# Mutating a minibinder against a WW domain-containing oxidoreductase

The target is the WW domain-containing oxidoreductase of *Rhizoctonia solani*.

Target sequence: MLANDFIAPFSKMAMPVADLSGKTAIITGANSGIGLEVARALAGIGDHIILACRNKARGEEAKRQIVESTGNLKVEVEILDCASFASAHAFLGRWSERKEKEVDILVNNAGASTATVSFTEDRYEQTYQSNHLSHVLLTHALLNSGCIAPNGRIVSVSSSLSYTSDPLSKINTGNSDVLAKFDNQVGVKLSLDDVLQLYSRSKAAQVVWSMALQHQLSAIEGWKDITVHSCSPGVI

Starting binder: MRRFRFRWRGFDILLSRFQLRTLFMIIANFARANGGVTPEVLEEFYDFASRTIDDPDAFMEDLLEFIEEN

The predicted pose of the binder on its target:
């Protein structure tokens, strides 16, 4: 007996009980903000939604809200902490064991900031890893394992603040003005201005990476119809 | 919800609701990491807002309301 048999009869928001779209979306950081709104919209059109959240309880609450507002029961929570490559690998391991592994839409939305000079267990600056590097890992792993649909969409939720960052060449060489002035001292308090600079450069990296990835995929026969872009979402 | 013009590092935009919420969350996390909304933290917030926001007093009012609710 399917759970939707108990829900469907009386909601104008109710979706038809079958998997109507056949499409699957993964949204990182989907428990609040724009990630939740994107997940709700995709669920509203019948997609199978994977809420990739670092906090299980907040993910389950987001799922409850989406199911309630859309009637779509194909909403799942998966644990993904973008500040941890081990968490990303664990997510990918669980994904590889699924019966249906195809991803039609990947929304790289998770974002964070820190108020002190912080490095993850992976020894990367925490804002940069959380907002950018973990999404690179996730995206390339899904591509290389053949999980991204041939006409799939990869979307990075960036920010217009990305245009204020220092050139990314400084980050790649370790010559970043923001981090360099702290001489890698862990736990040093950041000014609010420095917090925003670290955030902006992580978002600029997402924009540049999205452009480079789109270019690379367009040259590969099996991936040429995959689109990659970044956006700075607004509120209507 | 009020909109604010934000000028920072040569950047000059009218913040969307999403951008404003993101900025508020970053500032709220800054406050939490620095022991909450202390007089020293408030001074830094006012200094930042006065340099970057077109209506710093209104911004601070909405920010503090956001922090209290979140």
């Amino acid at each position: 007996m399917l759970a939707n048999d108990f829900i469907a009869p009386f909601s104008k928001m109710a979706m038809p009980v079958a998997d109507l779209s056949g499409k699957t979306a993964i949204i990182t950081g989907a428990n609040s903000g724009i990630g939740l709104e994107v997940a709700r919209a995709l669920a509203g059109i019948g997609d199978h939604i994977i809420l990739a959240c670092r906090n299980k309880a907040r993910g389950e609450e987001a799922k409850r809200q989406i199911v309630e507002s859309t009637g779509n029961l194909k909403v799942e929570v998966e644990i993904l902490d973008c500040a941890s490559f081990a968490s990303a690998h664990a997510f990918l391991g669980r994904w590889s064991e699924r019966k249906e592994k195809e991803v039609d839409i990947l929304v790289n939305n998770a974002g964070a900031s820190t108020a002190t000079v912080s490095f993850t267990e992976d020894r990367y600056e925490q804002t940069y890893q959380s907002n950018h590097l973990s999404h690179v890992l996730l995206t390339h792993a899904l591509l290389n394992s053949g999980c991204i649909a041939p006409n799939g969409r990869i979307v990075s939720v960036s920010s217009s603040l990305s245009y204020t960052s220092d050139p990314l060449s400084k980050i790649n060489t370790g010559n970043s003005d923001v981090l360099a002035k702290f001489d890698n001292q862990v736990g040093v308090k950041l000014s609010l201005d420095d917090v925003l600079q670290l955030y902006s450069r992580s978002k600029a990296a997402q924009v540049v990476w999205s452009m480079a990835l789109q270019h690379q995929l367009s040259a590969i026969e099996g991936w040429k119809d995959i689109t990659v872009h970044s956006c700075s979402p607004g509120v209507i | 919800m009020r909109r604010f013009r934000f000028r920072w590092r040569g950047f000059d935009i009218l913040l969307s609701r999403f951008q404003l919420r993101t900025l508020f969350m970053i500032i709220a996390n800054f406050a939490r990491a620095n022991g909450g909304v202390t007089p020293e933290v408030l001074e830094e917030f006012y200094d930042f807002a006065s340099r970057t926001i077109d209506d710093p007093d209104a911004f601070m009012e909405d920010l503090l309301e956001f922090i209290e609710e979140n």

All structures and binding changes here are predicted by computer rather than measured.

## Round 1: Thr22Val + Asn34Asp + Phe48Val

Q: Does this variant gain or lose affinity?

A: It is predicted to lose a great deal, and is dropped. In the parent, Thr22 rests on target Tyr199, Phe48 covers target Leu192 and Leu196, and Asn34 grazes the surface. The variant has no reliable placement. Shrinking Phe48 may uncover the leucines, but no mutation is isolated.

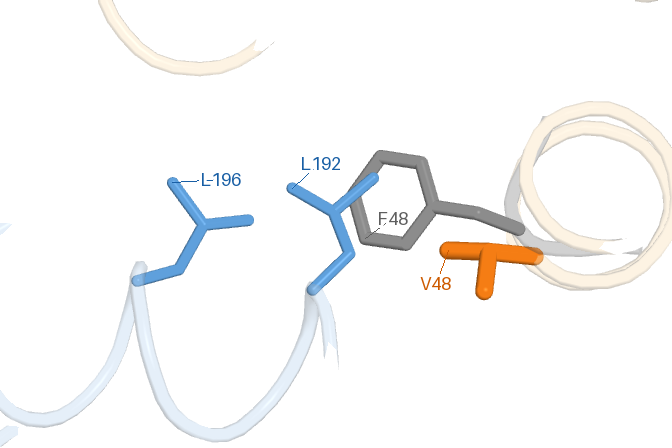
Phe48Val overlaid on the parent's pose near target Leu192 and Leu196, with the old side chain gray, the new orange and target residues blue. Throughout, dashed lines are the polar contacts of just the one model drawn; a bond that most other predictions lack is treated as absent in the text.

## Round 2: Phe11Trp + Glu44Tyr + Phe48Met

Q: Could these mutations boost binding?

A: No, predicted binding falls sharply, so the parent stays. Its Phe11 lies against target Ser160, Leu161, Tyr163 and Thr164, Glu44 hydrogen-bonds to the target's Leu192 backbone, and Phe48 covers that leucine. No convincing pose emerges to show which change hurts.

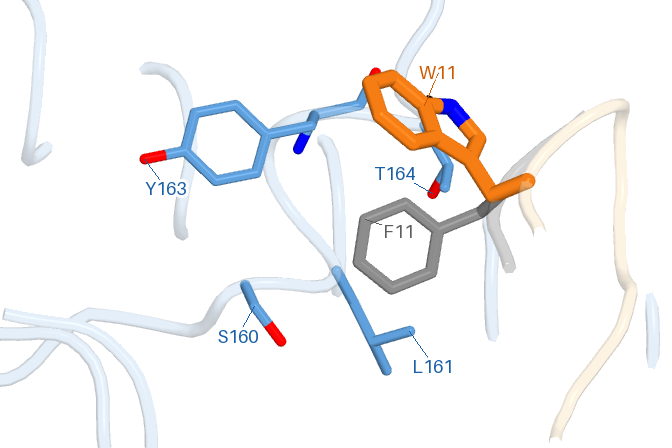
Phe11Trp beside target Ser160, Leu161, Tyr163 and Thr164.

## Round 3: Gln19Asp

Q: Does Gln19Asp undermine what the parent does well?

A: No, it improves predicted binding and becomes the parent. Gln19, in the first helix, hydrogen-bonds to target Ser160. Aspartate bonds to that serine, its backbone and neighboring Ser159, suggesting that a short carboxylate suits these clustered donors. Binder Arg51 also gains a salt bridge to target Asp193.

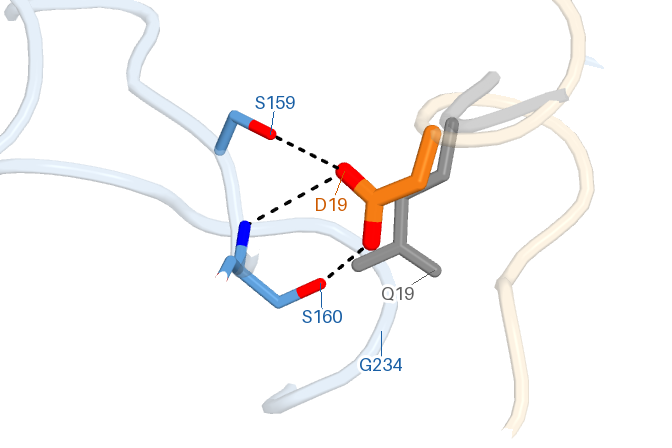
Gln19Asp beside target Ser159, Ser160 and Gly234.

## Round 4: Phe30Lys

Q: Is Phe30Lys likely to make the binder stickier?

A: No, predicted binding is about level, and Phe30 stays. Lysine preserves this first-helix position's packing against target Ser191, Leu192 and Val195, and adds a hydrogen bond to the target's Leu190 backbone. Its hydrocarbon stem may stand in for the ring.

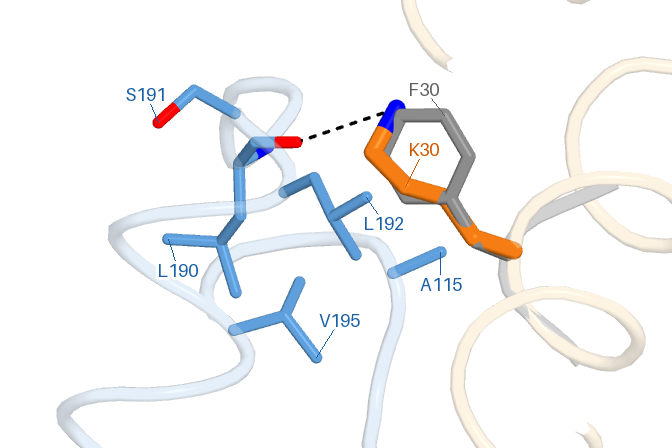
Phe30Lys beside target Leu190, Ser191, Leu192 and Val195.

## Round 5: Arg17Tyr + Glu44Leu + Phe48Val

Q: How does this trio change affinity?

A: It greatly lowers predicted affinity and is discarded. Tyr17 still meets target Leu2 but loses arginine's salt bridge to target Asp5. In the second helix, Leu44 cannot hydrogen-bond to target Leu192, and Val48 falls short of target Leu196. Binder Trp8 also loses target Asp193. Any of these losses could contribute.

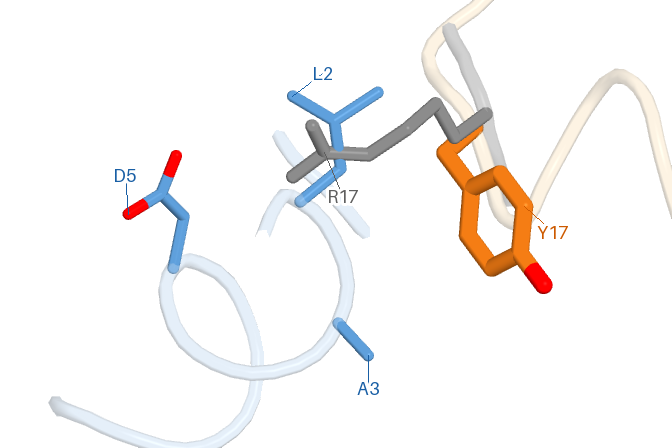
Arg17Tyr beside target Leu2, Ala3 and Asp5.

## Round 6: Asn34Trp

Q: Does the Asn34Trp variant gain or lose affinity?

A: It loses heavily in the prediction, so Asn34 stays. Tryptophan still touches target Lys189, but the parent's hydrogen bond to it disappears and the binder shifts. The bulky ring may fit poorly at this end of the first helix.

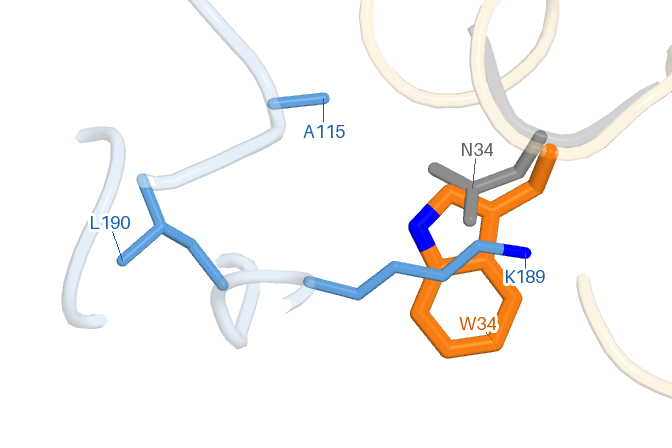
Asn34Trp beside target Ala115, Lys189 and Leu190.

## Round 7: Asp19Thr + Ile26Phe + Asn34Phe

Q: Could this combination strengthen binding?

A: No, modelled binding is far weaker, with no dependable pose, and the parent stands. The mutations remove the carboxylate bonding to target Ser159 and Ser160 and the amide bonding to target Lys189. They also enlarge Ile26, which nestles against target Ser113, Leu196 and Tyr199. Lost bonds and crowding are both plausible causes.

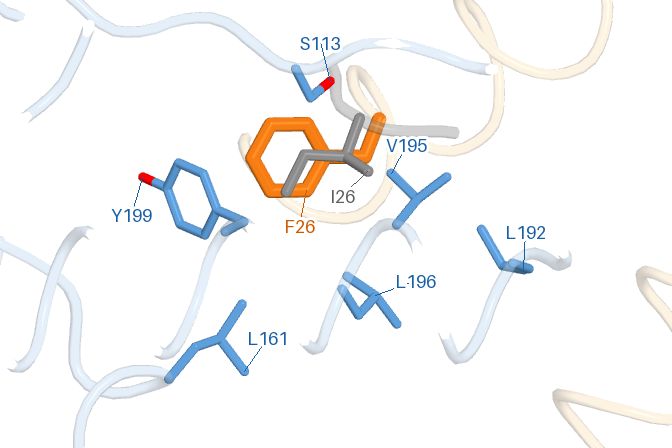
Ile26Phe beside target Ser113, Leu196 and Tyr199.

## Round 8: Phe18Tyr

Q: Does Phe18Tyr undermine the parent's binding?

A: No, it is predicted to keep pace, though it is not adopted. Both rings reach from the first helix to target Leu2, Ile34 and Pro233. Contact with target Phe6 lapses, apparently at little cost.

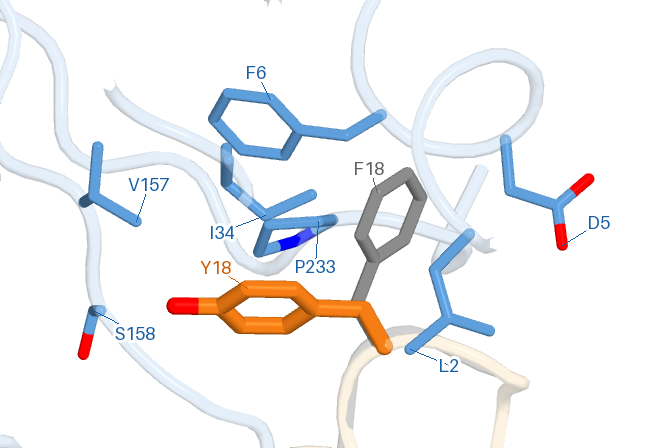
Phe18Tyr beside target Leu2, Phe6, Ile34 and Pro233.

## Round 9: Arg9Trp + Asn29Thr + Asn34Asp

Q: Is this variant likely to be stickier?

A: No, it is predicted to be far less sticky and is dropped, lacking a credible pose. The parent's loop residue Arg9 forms a salt bridge with target Asp166 and hydrogen-bonds to target Thr164 and Gln197, while Asn29 only brushes target Ser113. Tryptophan cannot supply arginine's charge, though altering Asn34's bond to target Lys189 may also matter.

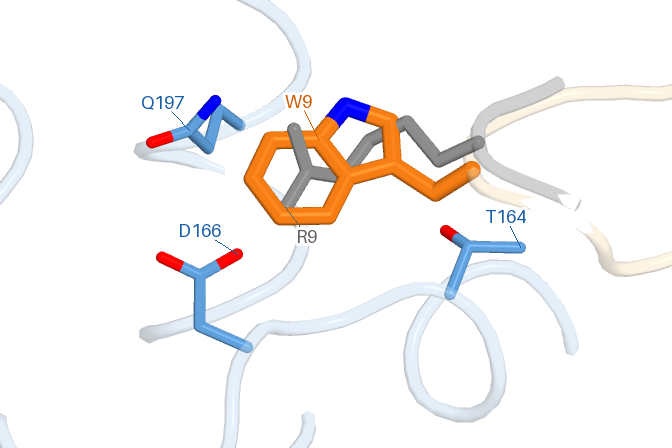
Arg9Trp beside target Thr164, Asp166 and Gln197.

## Round 10: Arg9Ile + Phe18Tyr + Arg51Trp

Q: What do these mutations do to affinity?

A: They lower computed affinity steeply and leave the pose uncertain, so none is kept. Phe18Tyr is neutral alone, so suspicion falls on removing the arginines that pair with target Asp166 and Asp193.

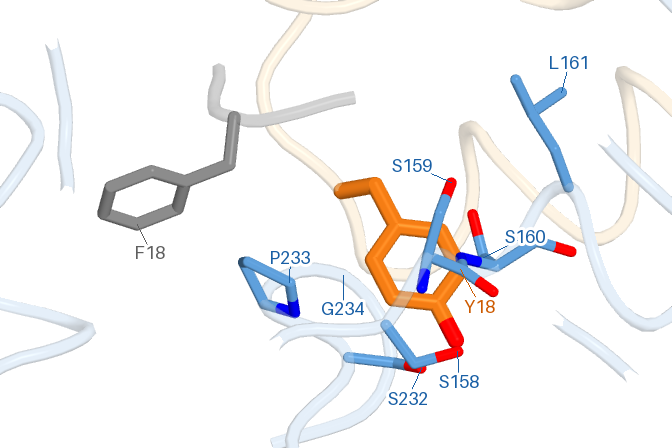
Phe18Tyr overlaid on the parent's pose near target Ser159, Ser160, Pro233 and Gly234.

## Round 11: Phe11Gln

Q: Does the Phe11Gln variant gain or lose affinity?

A: It gains predicted affinity and becomes the parent. Both side chains extend from the second strand onto target Tyr163 and Thr164, so the contacts do not explain the gain. An amide may better suit these hydroxyl-bearing neighbors.

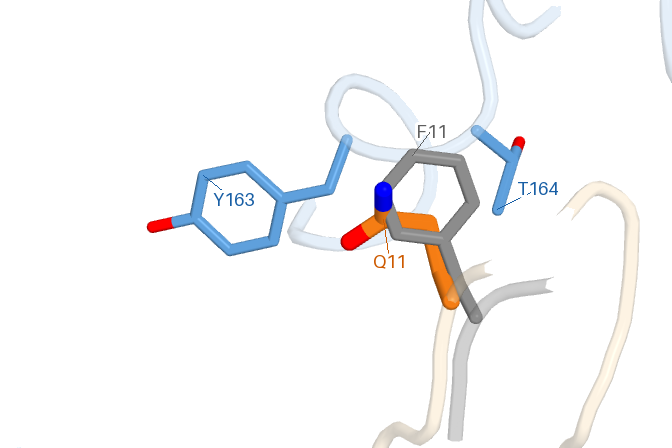
Phe11Gln beside target Tyr163 and Thr164.

## Round 12: Phe18Asp + Phe45Leu + Tyr46Lys

Q: Could replacing these rings boost binding?

A: Yes, predicted binding improves, and all three mutations carry forward. Asp18 retains target Ile34 and Pro233 but loses target Gly234. In the second helix, Leu45 only skims target Leu192, where phenylalanine packs, and position 46 has no lasting contact either way. Binder Arg9 loses its hydrogen bond to target Gln197. The contacts leave this joint gain unexplained.

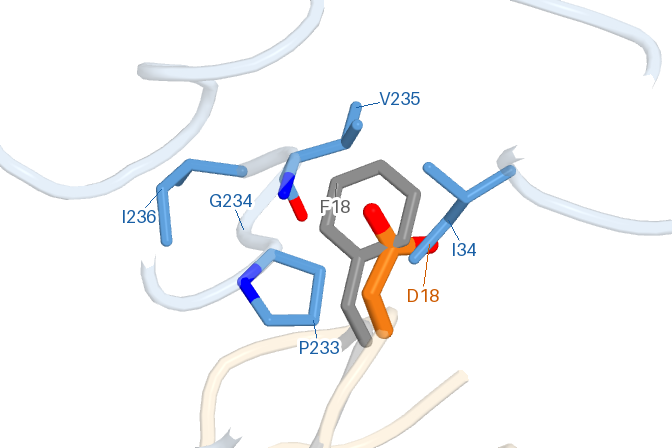
Phe18Asp beside target Ile34, Pro233 and Gly234.

## Round 13: Trp8Tyr + Phe30Arg + Arg51Lys

Q: Does this set undermine the parent's strengths?

A: No, modelled binding holds roughly steady, and the parent stays. In the first strand, Tyr8 keeps the hydrogen bond to target Asp193 but loses target Gln197. Arg30 adds contact with target Ala115 and a bond to the target's Leu190 backbone. These may offset losing Arg51's salt bridge and Glu44's hydrogen bond.

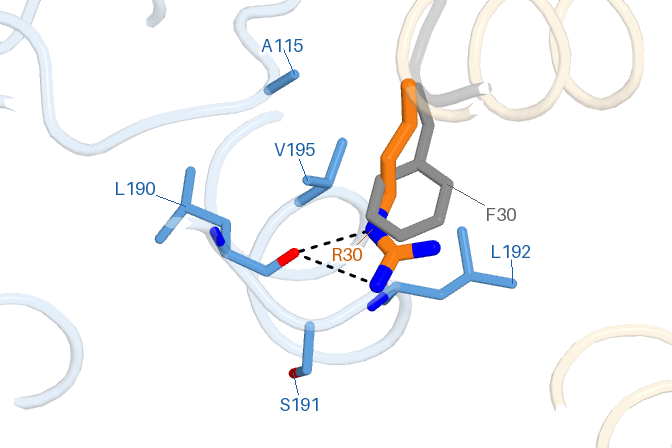
Phe30Arg beside target Ala115, Leu190, Ser191 and Leu192.

## Round 14: Asn34His

Q: Is Asn34His likely to tighten binding?

A: No, little change is predicted, and it is not kept. In this parent, Asn34 merely grazes target Ala115 and Lys189. Histidine settles against the lysine, perhaps fitting more easily than the larger tryptophan.

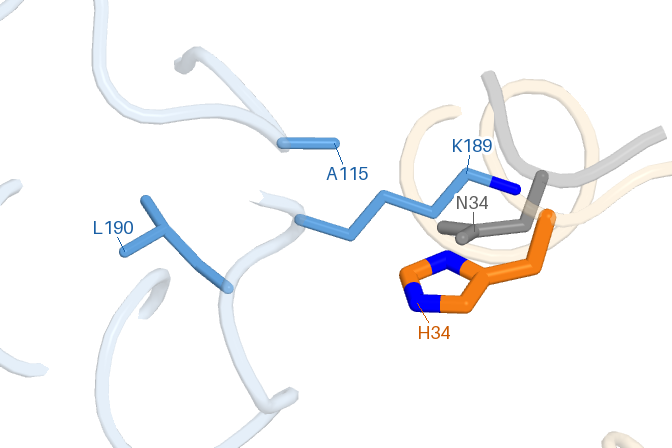
Asn34His beside target Ala115, Lys189 and Leu190.

## Round 15: Asp18Glu

Q: How does Asp18Glu change affinity?

A: It leaves predicted affinity about the same, so Asp18 stays. Both acids touch target Ile34 and Pro233, suggesting that length matters little. Binder Arg9 regains its bond to target Gln197 without evident benefit.

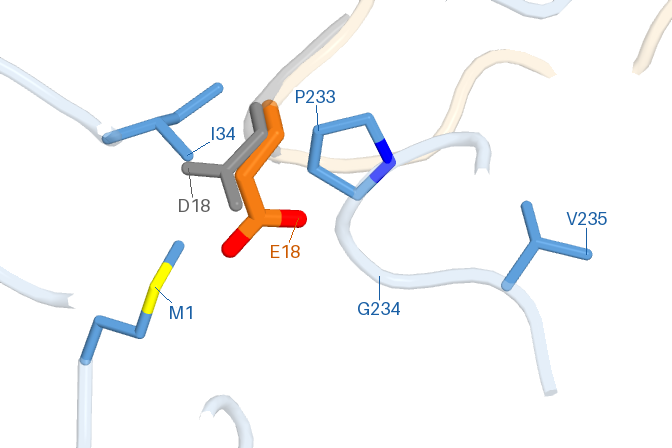
Asp18Glu beside target Ile34, Pro233 and Gly234.

## Round 16: Arg3Leu

Q: Does the Arg3Leu variant gain or lose affinity?

A: Neither; computed affinity is essentially unchanged, and Arg3 remains. Neither side chain at this loop position consistently touches the target, which probably explains the indifference.

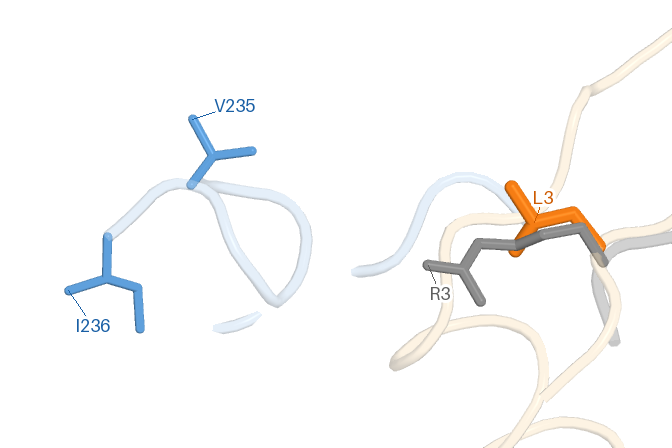
Arg3Leu with target Val235 and Ile236.

## Round 17: Arg3Lys + Ile13Thr + Leu45Arg

Q: Could these changes enhance binding?

A: No, predicted binding drops severely, with no trustworthy pose, and the parent stays. Its Arg3 has no stable contact, Ile13 in the second strand leans on target Ser160, and Leu45 skims target Leu192. Reduced strand packing or a charge beside that leucine could be responsible.

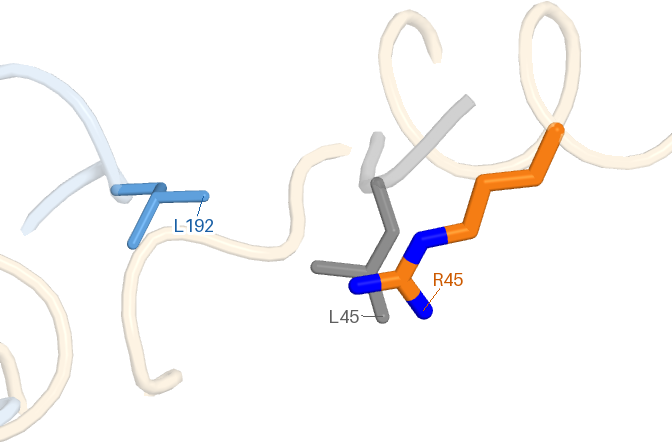
Leu45Arg overlaid on the parent's pose near target Leu192.

## Round 18: Arg9Gln + Ser16Leu + Asp19Lys

Q: Do these mutations undermine what the parent does well?

A: Yes, predicted binding weakens, and they are dropped. Gln9 still touches target Thr164 but loses the salt bridge to target Asp166. Leu16 forfeits serine's bond to the target's Pro233 backbone, and Lys19 touches target Ser160 without bonding to either serine. Each polar loss may contribute.

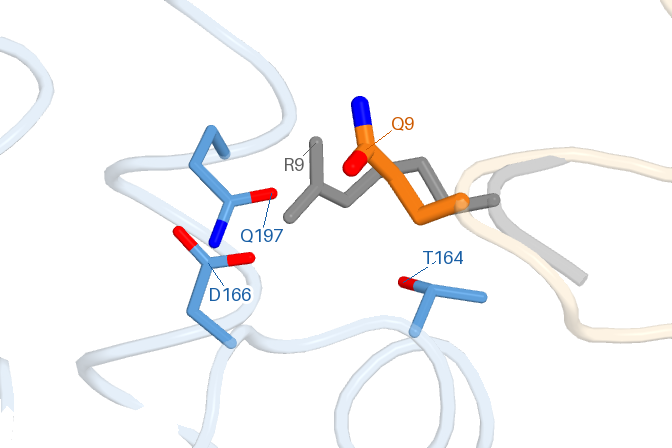
Arg9Gln beside target Thr164, Asp166 and Gln197.

## What this target wants

The best design comes from round 12 and carries Phe11Gln + Phe18Asp + Gln19Asp + Phe45Leu + Tyr46Lys. It is predicted to bind far better than the start, with a confidently modelled interface.

Final binder: MRRFRFRWRGQDILLSRDDLRTLFMIIANFARANGGVTPEVLEELKDFASRTIDDPDAFMEDLLEFIEEN

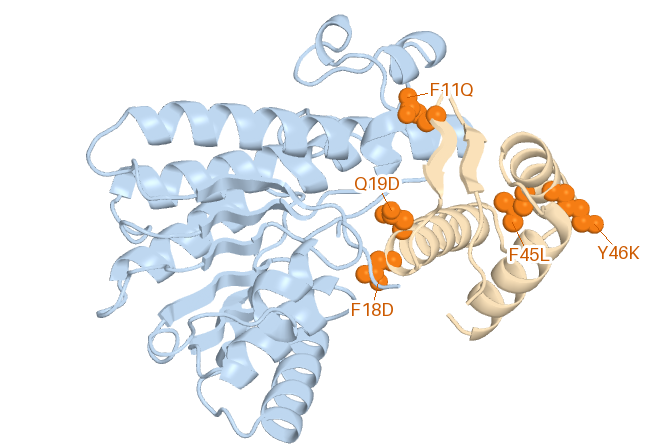
The final complex, with the target pale blue, the binder pale orange and side chains that differ from the start as orange spheres.

The predictions favor a hydrophobic center, with binder Leu23, Ile26, Ile27 and Phe48 covering the target's Leu192, Leu196 and Tyr199 patch, and an aromatic hydrogen-bond donor at binder position 8 facing target Asp193.

Around it, they favor polar binder residues. Asp19 at the target's serines and Gln11 beside target Tyr163 each help alone. Arg9 paired with target Asp166 is supported only by combined mutations. Binder position 18 accepts rings or acids, and position 30 accepts phenylalanine or long basic side chains.

The predictions argue against tryptophan at binder position 34 and, less certainly because those mutations come in groups, against shrinking Phe48 or removing the charges of Arg9 and Asp19.